Mutations in an antibody Fv against a DUF4157 domain-containing protein

The target was a DUF4157 domain-containing protein from a Planctomycetota bacterium: MSLRLWNQLQTLWCYLWPSPYTLLGLLVYLIPIRGSRSLIVHRGTIGVFGPAVERLLVRAPVLGGAAAMTFGHAILARDKETFIETWNHERVHVDQYQRWGLLFVPMYLGVGLLLKLQRKDPYWDNPFEIEARRLGDGLDC

The starting antibody Fv had a heavy chain (HC) and a light chain (LC), each numbered sequentially: VH: QVQLKQSGPGLVQPSQSLSITCTVSGFSLSNYNVHWVRQSPGKGLEWLGLIYGEILIRYSPAFISRLSISEDNSKSQVFFKMNSLQADDTAIYFCARGVGHYYSRSLAYWGQGTSVTVSS VL: DIVMTQSQKFMSTTVGDRVSITCKASQNVYRYLAWYQQKPGQSPKLLIYSASRRQTGVPDRFTGSGSGTDFTLTISNMQSEDLADYFCQQSYSTRSATFGGGTKLEIK

Predicted complex (target, then binder):
Amino acid sequence: MSLRLWNQLQTLWCYLWPSPYTLLGLLVYLIPIRGSRSLIVHRGTIGVFGPAVERLLVRAPVLGGAAAMTFGHAILARDKETFIETWNHERVHVDQYQRWGLLFVPMYLGVGLLLKLQRKDPYWDNPFEIEARRLGDGLDC
Amino acid sequence: QVQLKQSGPGLVQPSQSLSITCTVSGFSLSNYNVHWVRQSPGKGLEWLGLIYGEILIRYSPAFISRLSISEDNSKSQVFFKMNSLQADDTAIYFCARGVGHYYSRSLAYWGQGTSVTVSS
Amino acid sequence: DIVMTQSQKFMSTTVGDRVSITCKASQNVYRYLAWYQQKPGQSPKLLIYSASRRQTGVPDRFTGSGSGTDFTLTISNMQSEDLADYFCQQSYSTRSATFGGGTKLEIK
Repeated sequence: MSLRLWNQLQTLWCYLWPSPYTLLGLLVYLIPIRGSRSLIVHRGTIGVFGPAVERLLVRAPVLGGAAAMTFGHAILARDKETFIETWNHERVHVDQYQRWGLLFVPMYLGVGLLLKLQRKDPYWDNPFEIEARRLGDGLDC
Repeated sequence: QVQLKQSGPGLVQPSQSLSITCTVSGFSLSNYNVHWVRQSPGKGLEWLGLIYGEILIRYSPAFISRLSISEDNSKSQVFFKMNSLQADDTAIYFCARGVGHYYSRSLAYWGQGTSVTVSS
Repeated sequence: DIVMTQSQKFMSTTVGDRVSITCKASQNVYRYLAWYQQKPGQSPKLLIYSASRRQTGVPDRFTGSGSGTDFTLTISNMQSEDLADYFCQQSYSTRSATFGGGTKLEIK
């Protein structure tokens, strides 16, 4: 098997096995709520904007007041400005979806619950969020 | 740690320009937006604008005609310039950074402030 | 623009009291609200973001509540170092931010 074909198959797999989450994120785009909605494609990710996305982001208890949320390869953001501002961070979550596939969300939530039982912050202390800050935000001490 | 340090002149003549430099440390300007806020006795706290890397700049509508924000990421510096100052522009000017990516407009880290007086 | 209103400009209190500072938005800002403390000669200090989340290093006696248009910052067991100005700020708009006029806590 040629190196080129192998790389193409690996790339295809990276997109396919988290694709149920990507589809879930894209289905939010289809929710019929008044207002303008849009999609953009950026560096292997799909930005999803619109009134349905805004309502999801502002009402989600864990992410209430959050700027963006990643579903597979779909990055749900309130608008284009927020997508740009958060893209480096959310791209790390896309990479985590590509690495862990269907297991990512259960693992993320399970670690979050374990951290909460340890009286730690399920978001700030979550290893997946620590990785996103380290790799996406460029923050090192 | 995250720090924002400000420099610039404190006394400005009417109709002149104000220039303030905000030097940041503990984070990269490519990853975080920097906001500008001023505080005056008459108007309280007013948001002036933001910059995020070299790709996103937003100004408050009230100041868009005379405000310019730029940055030099290699020097970790953000530059604030406001033209045509008048007496009611007398205020303390701050640069600030948000909590993080999800809460980028909740301002957790502030510069020390630059007191600016506009007098004839 | 979204106008943030703090109707009480001054509040008198004593050490040990429970104090509630209110903030009203001119339109729904959901949970996109921050609270700041500012002492004379200092920069504002973020206390609460996302309506109810405490910033790192903020004592437990500070709690935020509310959503939509009506928000409250509550200080339980008031301490002398809590005498300051308190500002709310909507973080909902992606093109601007607006602050409340402030509430000054004073000793009786």

All the structures and binding effects described here came from computational prediction, and none was measured at the bench.

The first mutant changed HC tyrosine 52 to threonine. The tyrosine lay against target Ile84 and Glu85 and hydrogen-bonded to the latter's backbone. Predicted binding was reduced relative to the starting design, which remained the template for further mutation. The mutant could not be placed reliably on the target, but threonine was probably too short to cover this stretch of helix.

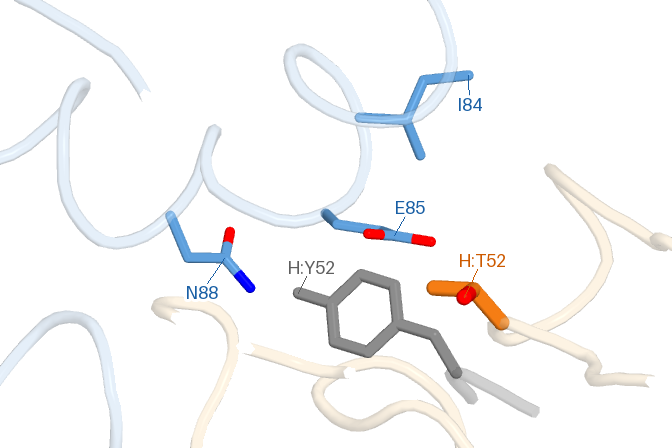
HC tyrosine 52 to threonine, with the old side chain in gray, the new one in orange, and target Ile84, Glu85 and Asn88 in blue. These views use one predicted model apiece and draw its polar contacts as dashes; the discussion ignores those that don't recur across predictions.

The next mutant paired HC histidine 101 to glutamine with LC arginine 53 to asparagine. The histidine rested on target His89 and hydrogen-bonded to it and to Asp137, while the arginine formed a salt bridge with target Asp121. The pair was inferior by the score. No dependable complex emerged, and losing either the ring or the charge could have been responsible.

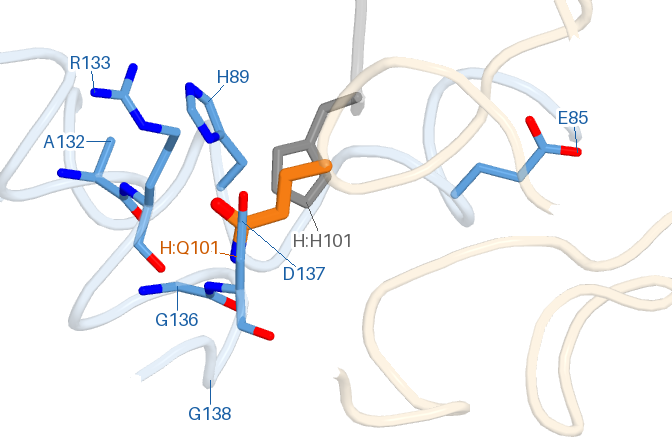
HC histidine 101 to glutamine, overlaid on the template's pose near target Glu85, His89 and Asp137.

Then came HC asparagine 31 to serine with LC serine 91 to lysine. The asparagine hydrogen-bonded to target Asn88 and the backbone of Asp137, whereas LC Ser91 only grazed target Arg78. Predicted binding was reduced, and the new contacts were uncertain. A shorter residue may have missed those hydrogen bonds, or the lysine may have been repelled by the target's arginine.

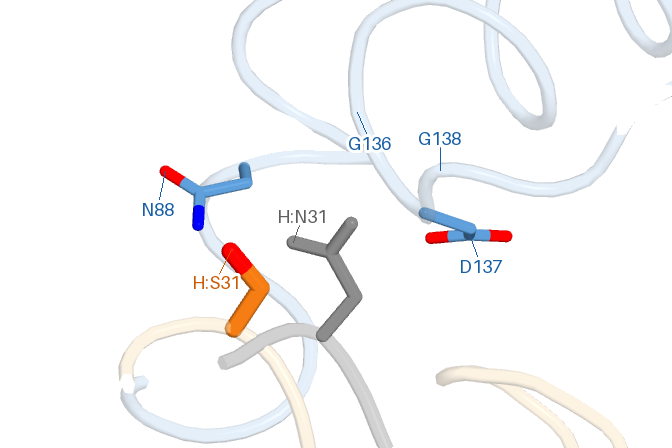
HC asparagine 31 to serine, beside target Asn88 and Asp137.

HC tyrosine 103 to arginine replaced a ring that just brushed target Gly64 and Gly65. This mutant was inferior by the score and had no trustworthy placement. The tyrosine's sparse contacts did not explain the loss, although it may have helped shape its own loop.

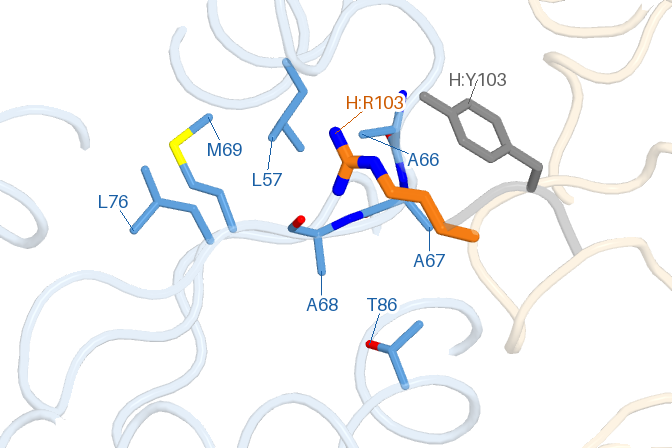
HC tyrosine 103 to arginine, superimposed on the template's pose near target Leu57, Ala66, Ala67 and Ala68.

Another mutant combined HC glycine 26 to leucine, HC asparagine 31 to glutamine and LC tyrosine 32 to leucine. The glycine had no lasting target contact, and the asparagine bonded to target Asn88 and Asp137. The tyrosine nestled among target Val58, Gly65 and Arg78 and hydrogen-bonded to the backbone of Ala66. Predicted binding was reduced, with no clear arrangement of the partners. Leucine's lack of a hydroxyl at LC position 32 was one plausible cause among several.

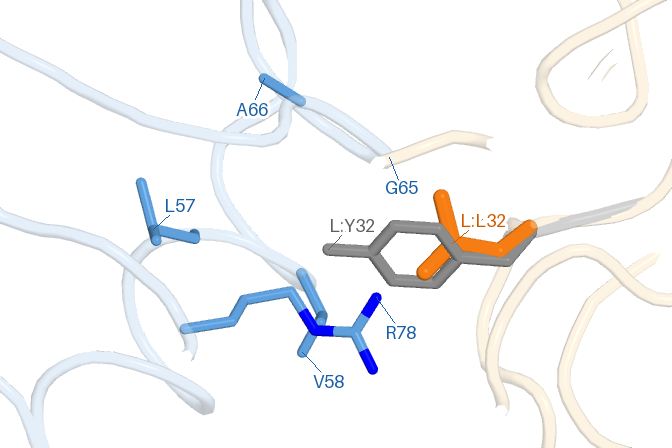
LC tyrosine 32 to leucine, overlaid on the template's pose with target Val58, Gly65, Ala66 and Arg78.

HC tyrosine 103 to arginine returned alongside LC tyrosine 30 to tryptophan and LC tyrosine 92 to aspartate. The first tyrosine skimmed target Gly64 and Gly65, the second leaned on target Val58, and the third touched and hydrogen-bonded to target Glu54 and Arg78. The combination was inferior by the score, and its geometry was unresolved. The arginine had already been unfavorable alone, and an aspartate near target Glu54 may have added repulsion.

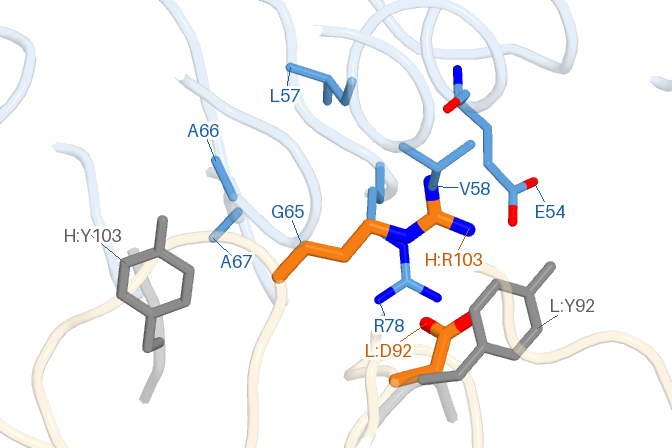
HC tyrosine 103 to arginine and LC tyrosine 92 to aspartate, laid onto the template's pose near target Glu54, Gly65 and Arg78.

Next, HC glycine 26 to phenylalanine accompanied LC serine 91 to aspartate. The glycine had no regular partner on the target, and the serine lay at the edge of target Arg78. Predicted binding was reduced. Without a reliable complex, the contacts offered no explanation, though both sites may have needed small residues to preserve loop shape.

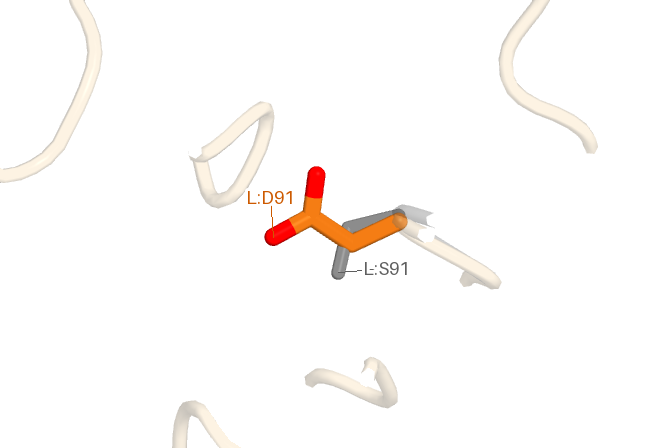
LC serine 91 to aspartate on the template's pose, with no target residue close enough to be drawn.

The following mutant changed HC tyrosine 32 to aspartate and LC serine 50 to aspartate. The tyrosine touched and hydrogen-bonded to target Asp137, and the serine bonded to the backbone of target Gly64. It was inferior by the score and could not be positioned with confidence. Added negative charge, particularly beside target Asp137, was a likely liability.

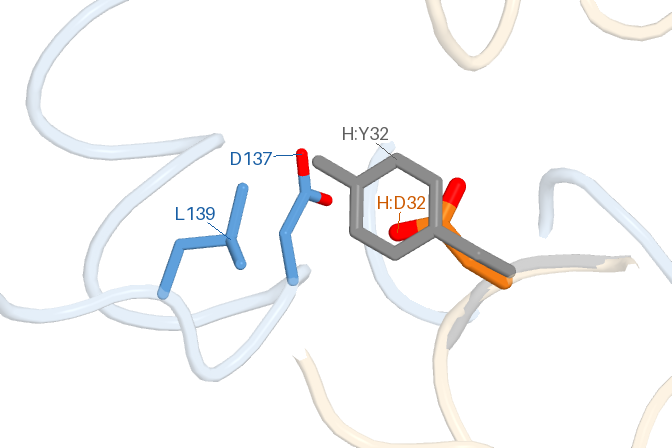
HC tyrosine 32 to aspartate, superimposed on the template's pose beside target Asp137 and Leu139.

HC arginine 58 to leucine altered a residue that lay against target Glu81 and formed a salt bridge with it. Predicted binding was improved, and this mutant became the template. Leucine kept the packing without the charge. Since LC Arg95 also paired with target Glu81, a second arginine may have offered less than a compact nonpolar group against the glutamate's carbon chain.

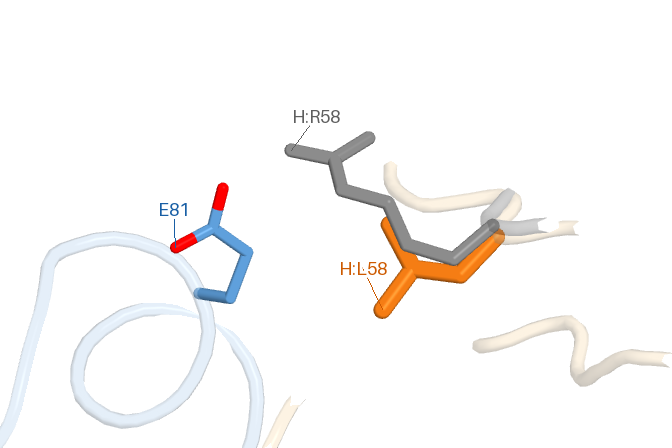
HC arginine 58 to leucine, next to target Glu81.

On that template came HC isoleucine 55 to glutamate, HC leucine 56 to valine and HC glycine 100 to proline. The isoleucine touched target Ile84, the leucine touched target Glu81 and Glu85, and the glycine made no consistent contact. This mutant was superior by the score, and all three mutations were carried forward.

HC Glu55 still met target Ile84, HC Val56 spanned target Glu81, Ile84 and Glu85, and HC Pro100 rested on target Glu85. Elsewhere, HC Tyr102 left target Ala68 and Glu90 and reached Trp124, while LC Thr94 gained contact with target Arg78. A closer fit to the helix and a loop stiffened by proline could both have helped, but no mutation could be credited individually.

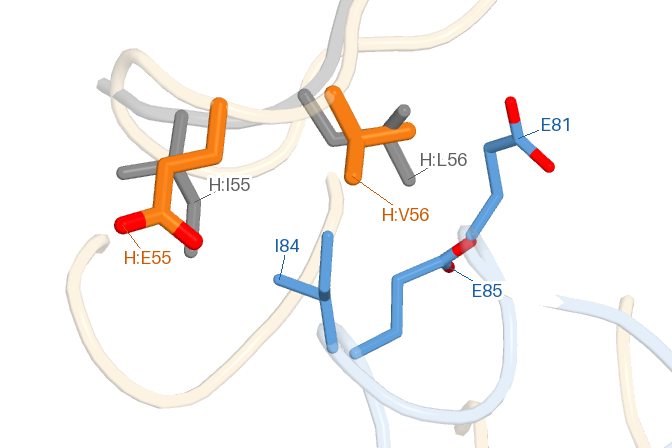
HC leucine 56 to valine and HC isoleucine 55 to glutamate, with target Glu81, Ile84 and Glu85.

HC valine 56 to histidine was then paired with HC serine 104 to tryptophan. The valine covered target Glu81, Ile84 and Glu85, and the serine had no stable contact in this template. Predicted binding was reduced. Yet the histidine kept the packing and added a hydrogen bond to target Glu85, and the tryptophan reached target Thr82 and Glu85. HC Tyr52 and Leu58 also gained contacts, but HC Glu55 lost target Ile84, and LC Tyr49 lost a hydrogen bond to target Trp124. The larger side chains may have made their contacts at the expense of the overall fit.

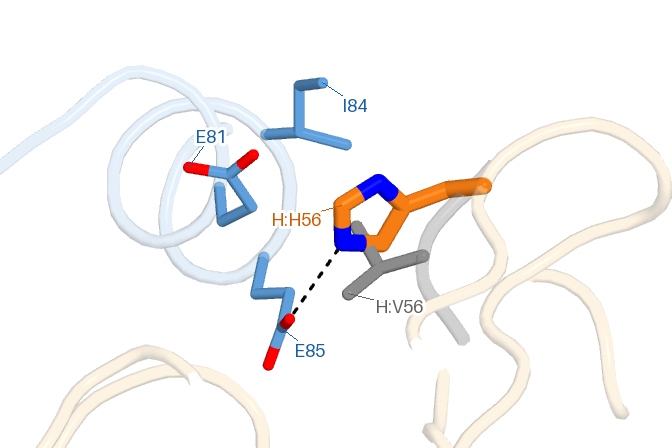
HC valine 56 to histidine, beside target Glu81, Ile84 and Glu85.

HC serine 30 to threonine added a methyl group to a residue in glancing contact with target Asn88. Predicted binding was essentially unchanged, so the template kept its serine. Threonine made the same faint contact, and LC Arg53 newly touched target Leu63. The methyl apparently had little to engage.

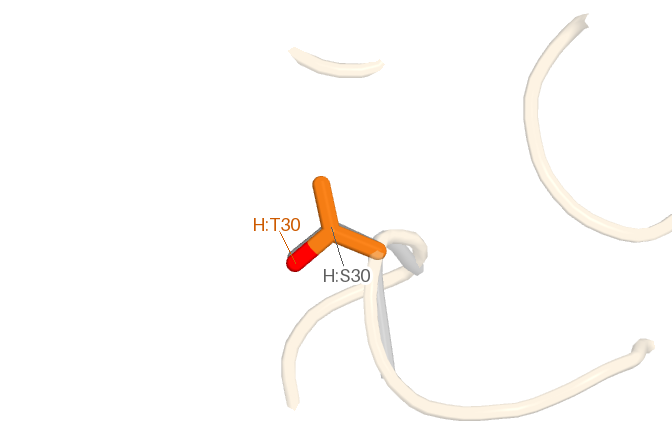
HC serine 30 to threonine, with no target residue near enough to be shown.

The next mutant carried HC leucine 58 to arginine, HC proline 100 to threonine and HC alanine 108 to glycine. In the template, the leucine lightly touched target Glu81, the proline sat on target Glu85, and the alanine had no persistent contact. The mutant was far inferior by the score, with no credible binding geometry. This agreed with the earlier preference for leucine over arginine, although the other two mutations could also have loosened the third HC loop.

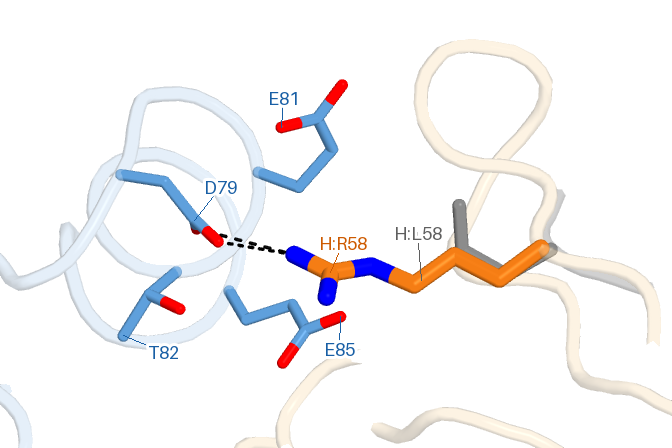
HC leucine 58 to arginine, near target Asp79, Glu81, Thr82 and Glu85.

HC tyrosine 32 to serine came with HC leucine 58 to isoleucine. The tyrosine lay against target Asp137 and bonded to its backbone, while the leucine grazed target Glu81. Predicted binding was improved, making this the new template.

HC Ile58 packed against target Glu81. HC Ser32 scarcely reached target Asp137, but HC Arg97 now bonded to that residue's backbone, and HC Val99 met target Asp137 and Leu139. Hydrogen bonds from LC Tyr49 to target Trp124 and from LC Tyr92 to target Glu54 disappeared. A small neutral serine may have let the target loop approach without the charge that aspartate had brought, though the isoleucine could equally have supplied the gain.

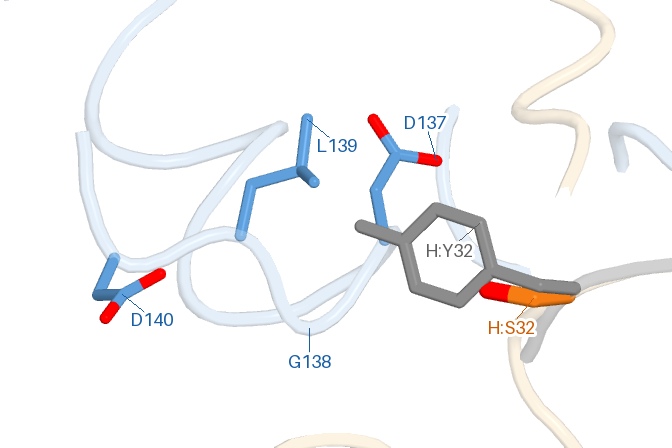
HC tyrosine 32 to serine, with target Asp137, Gly138, Leu139 and Asp140.

HC tyrosine 52 to phenylalanine was combined with LC threonine 94 to serine. The tyrosine covered target Ile84 and Glu85, and the threonine touched target Arg78 and Asp79, hydrogen-bonding to the latter. Predicted binding was greatly reduced. Phenylalanine preserved the ring contacts and LC Tyr92 regained its bond to target Glu54, but the serine hardly reached target Asp79. That suggested the threonine's methyl had helped position its hydroxyl, although a role for the tyrosine's hydroxyl could not be excluded.

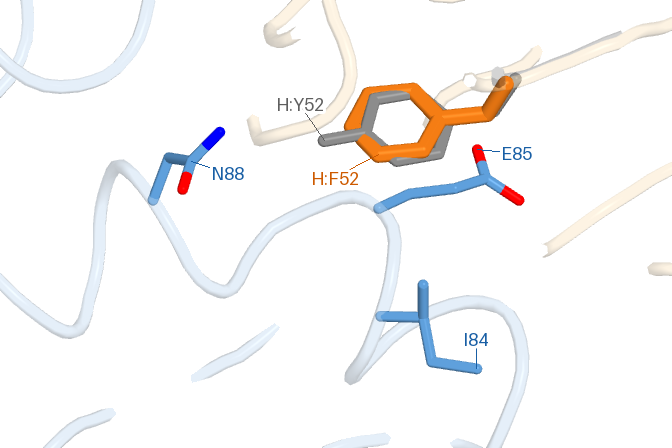
HC tyrosine 52 to phenylalanine, near target Ile84, Glu85 and Asn88.

The best design overall was far superior to the start by the score. It carried HC Ser32, Glu55, Val56, Ile58 and Pro100, with the LC unaltered: VH: QVQLKQSGPGLVQPSQSLSITCTVSGFSLSNSNVHWVRQSPGKGLEWLGLIYGEEVIIYSPAFISRLSISEDNSKSQVFFKMNSLQADDTAIYFCARGVPHYYSRSLAYWGQGTSVTVSS VL: DIVMTQSQKFMSTTVGDRVSITCKASQNVYRYLAWYQQKPGQSPKLLIYSASRRQTGVPDRFTGSGSGTDFTLTISNMQSEDLADYFCQQSYSTRSATFGGGTKLEIK

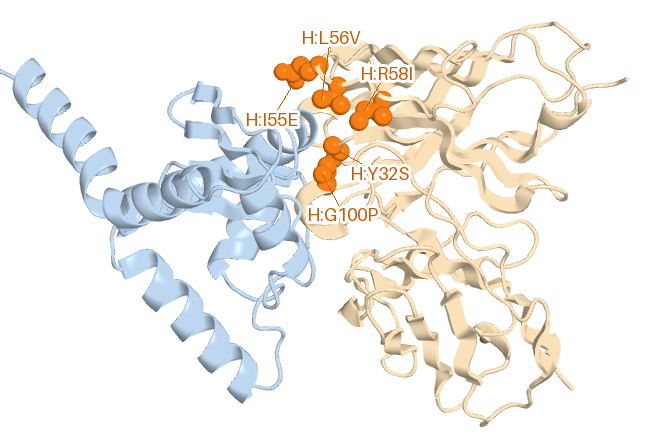
The final complex, with the target in pale blue, the binder in pale orange, and side chains that differ from the start as orange spheres.

What, then, did this target want from a binder? The predictions favored compact nonpolar residues at HC positions 56, 58 and 100, together with HC Tyr52, against the target helix bearing Glu81, Ile84 and Glu85. Positive charge came from HC Arg105, LC Arg95 and LC Arg53, paired respectively with target Glu85, Glu81 and Asp121. Near target Asp137 and Leu139, the favored arrangement had a small neutral residue at HC position 32, with HC Arg97 and Val99 making the contacts.

The predictions also favored keeping the amide of HC Asn31 at target Asn88, the rings of HC His101 and Tyr102 at target His89, and LC Tyr32, Tyr92 and Thr94 around target Arg78, though this rested on modelled contacts and combined mutations. They disfavored threonine at HC position 52 and arginine at HC positions 58 and 103. Less certainly, they argued against bulky residues at HC positions 26, 56 and 104, charge at LC position 91, and aspartates facing the target's own acidic residues.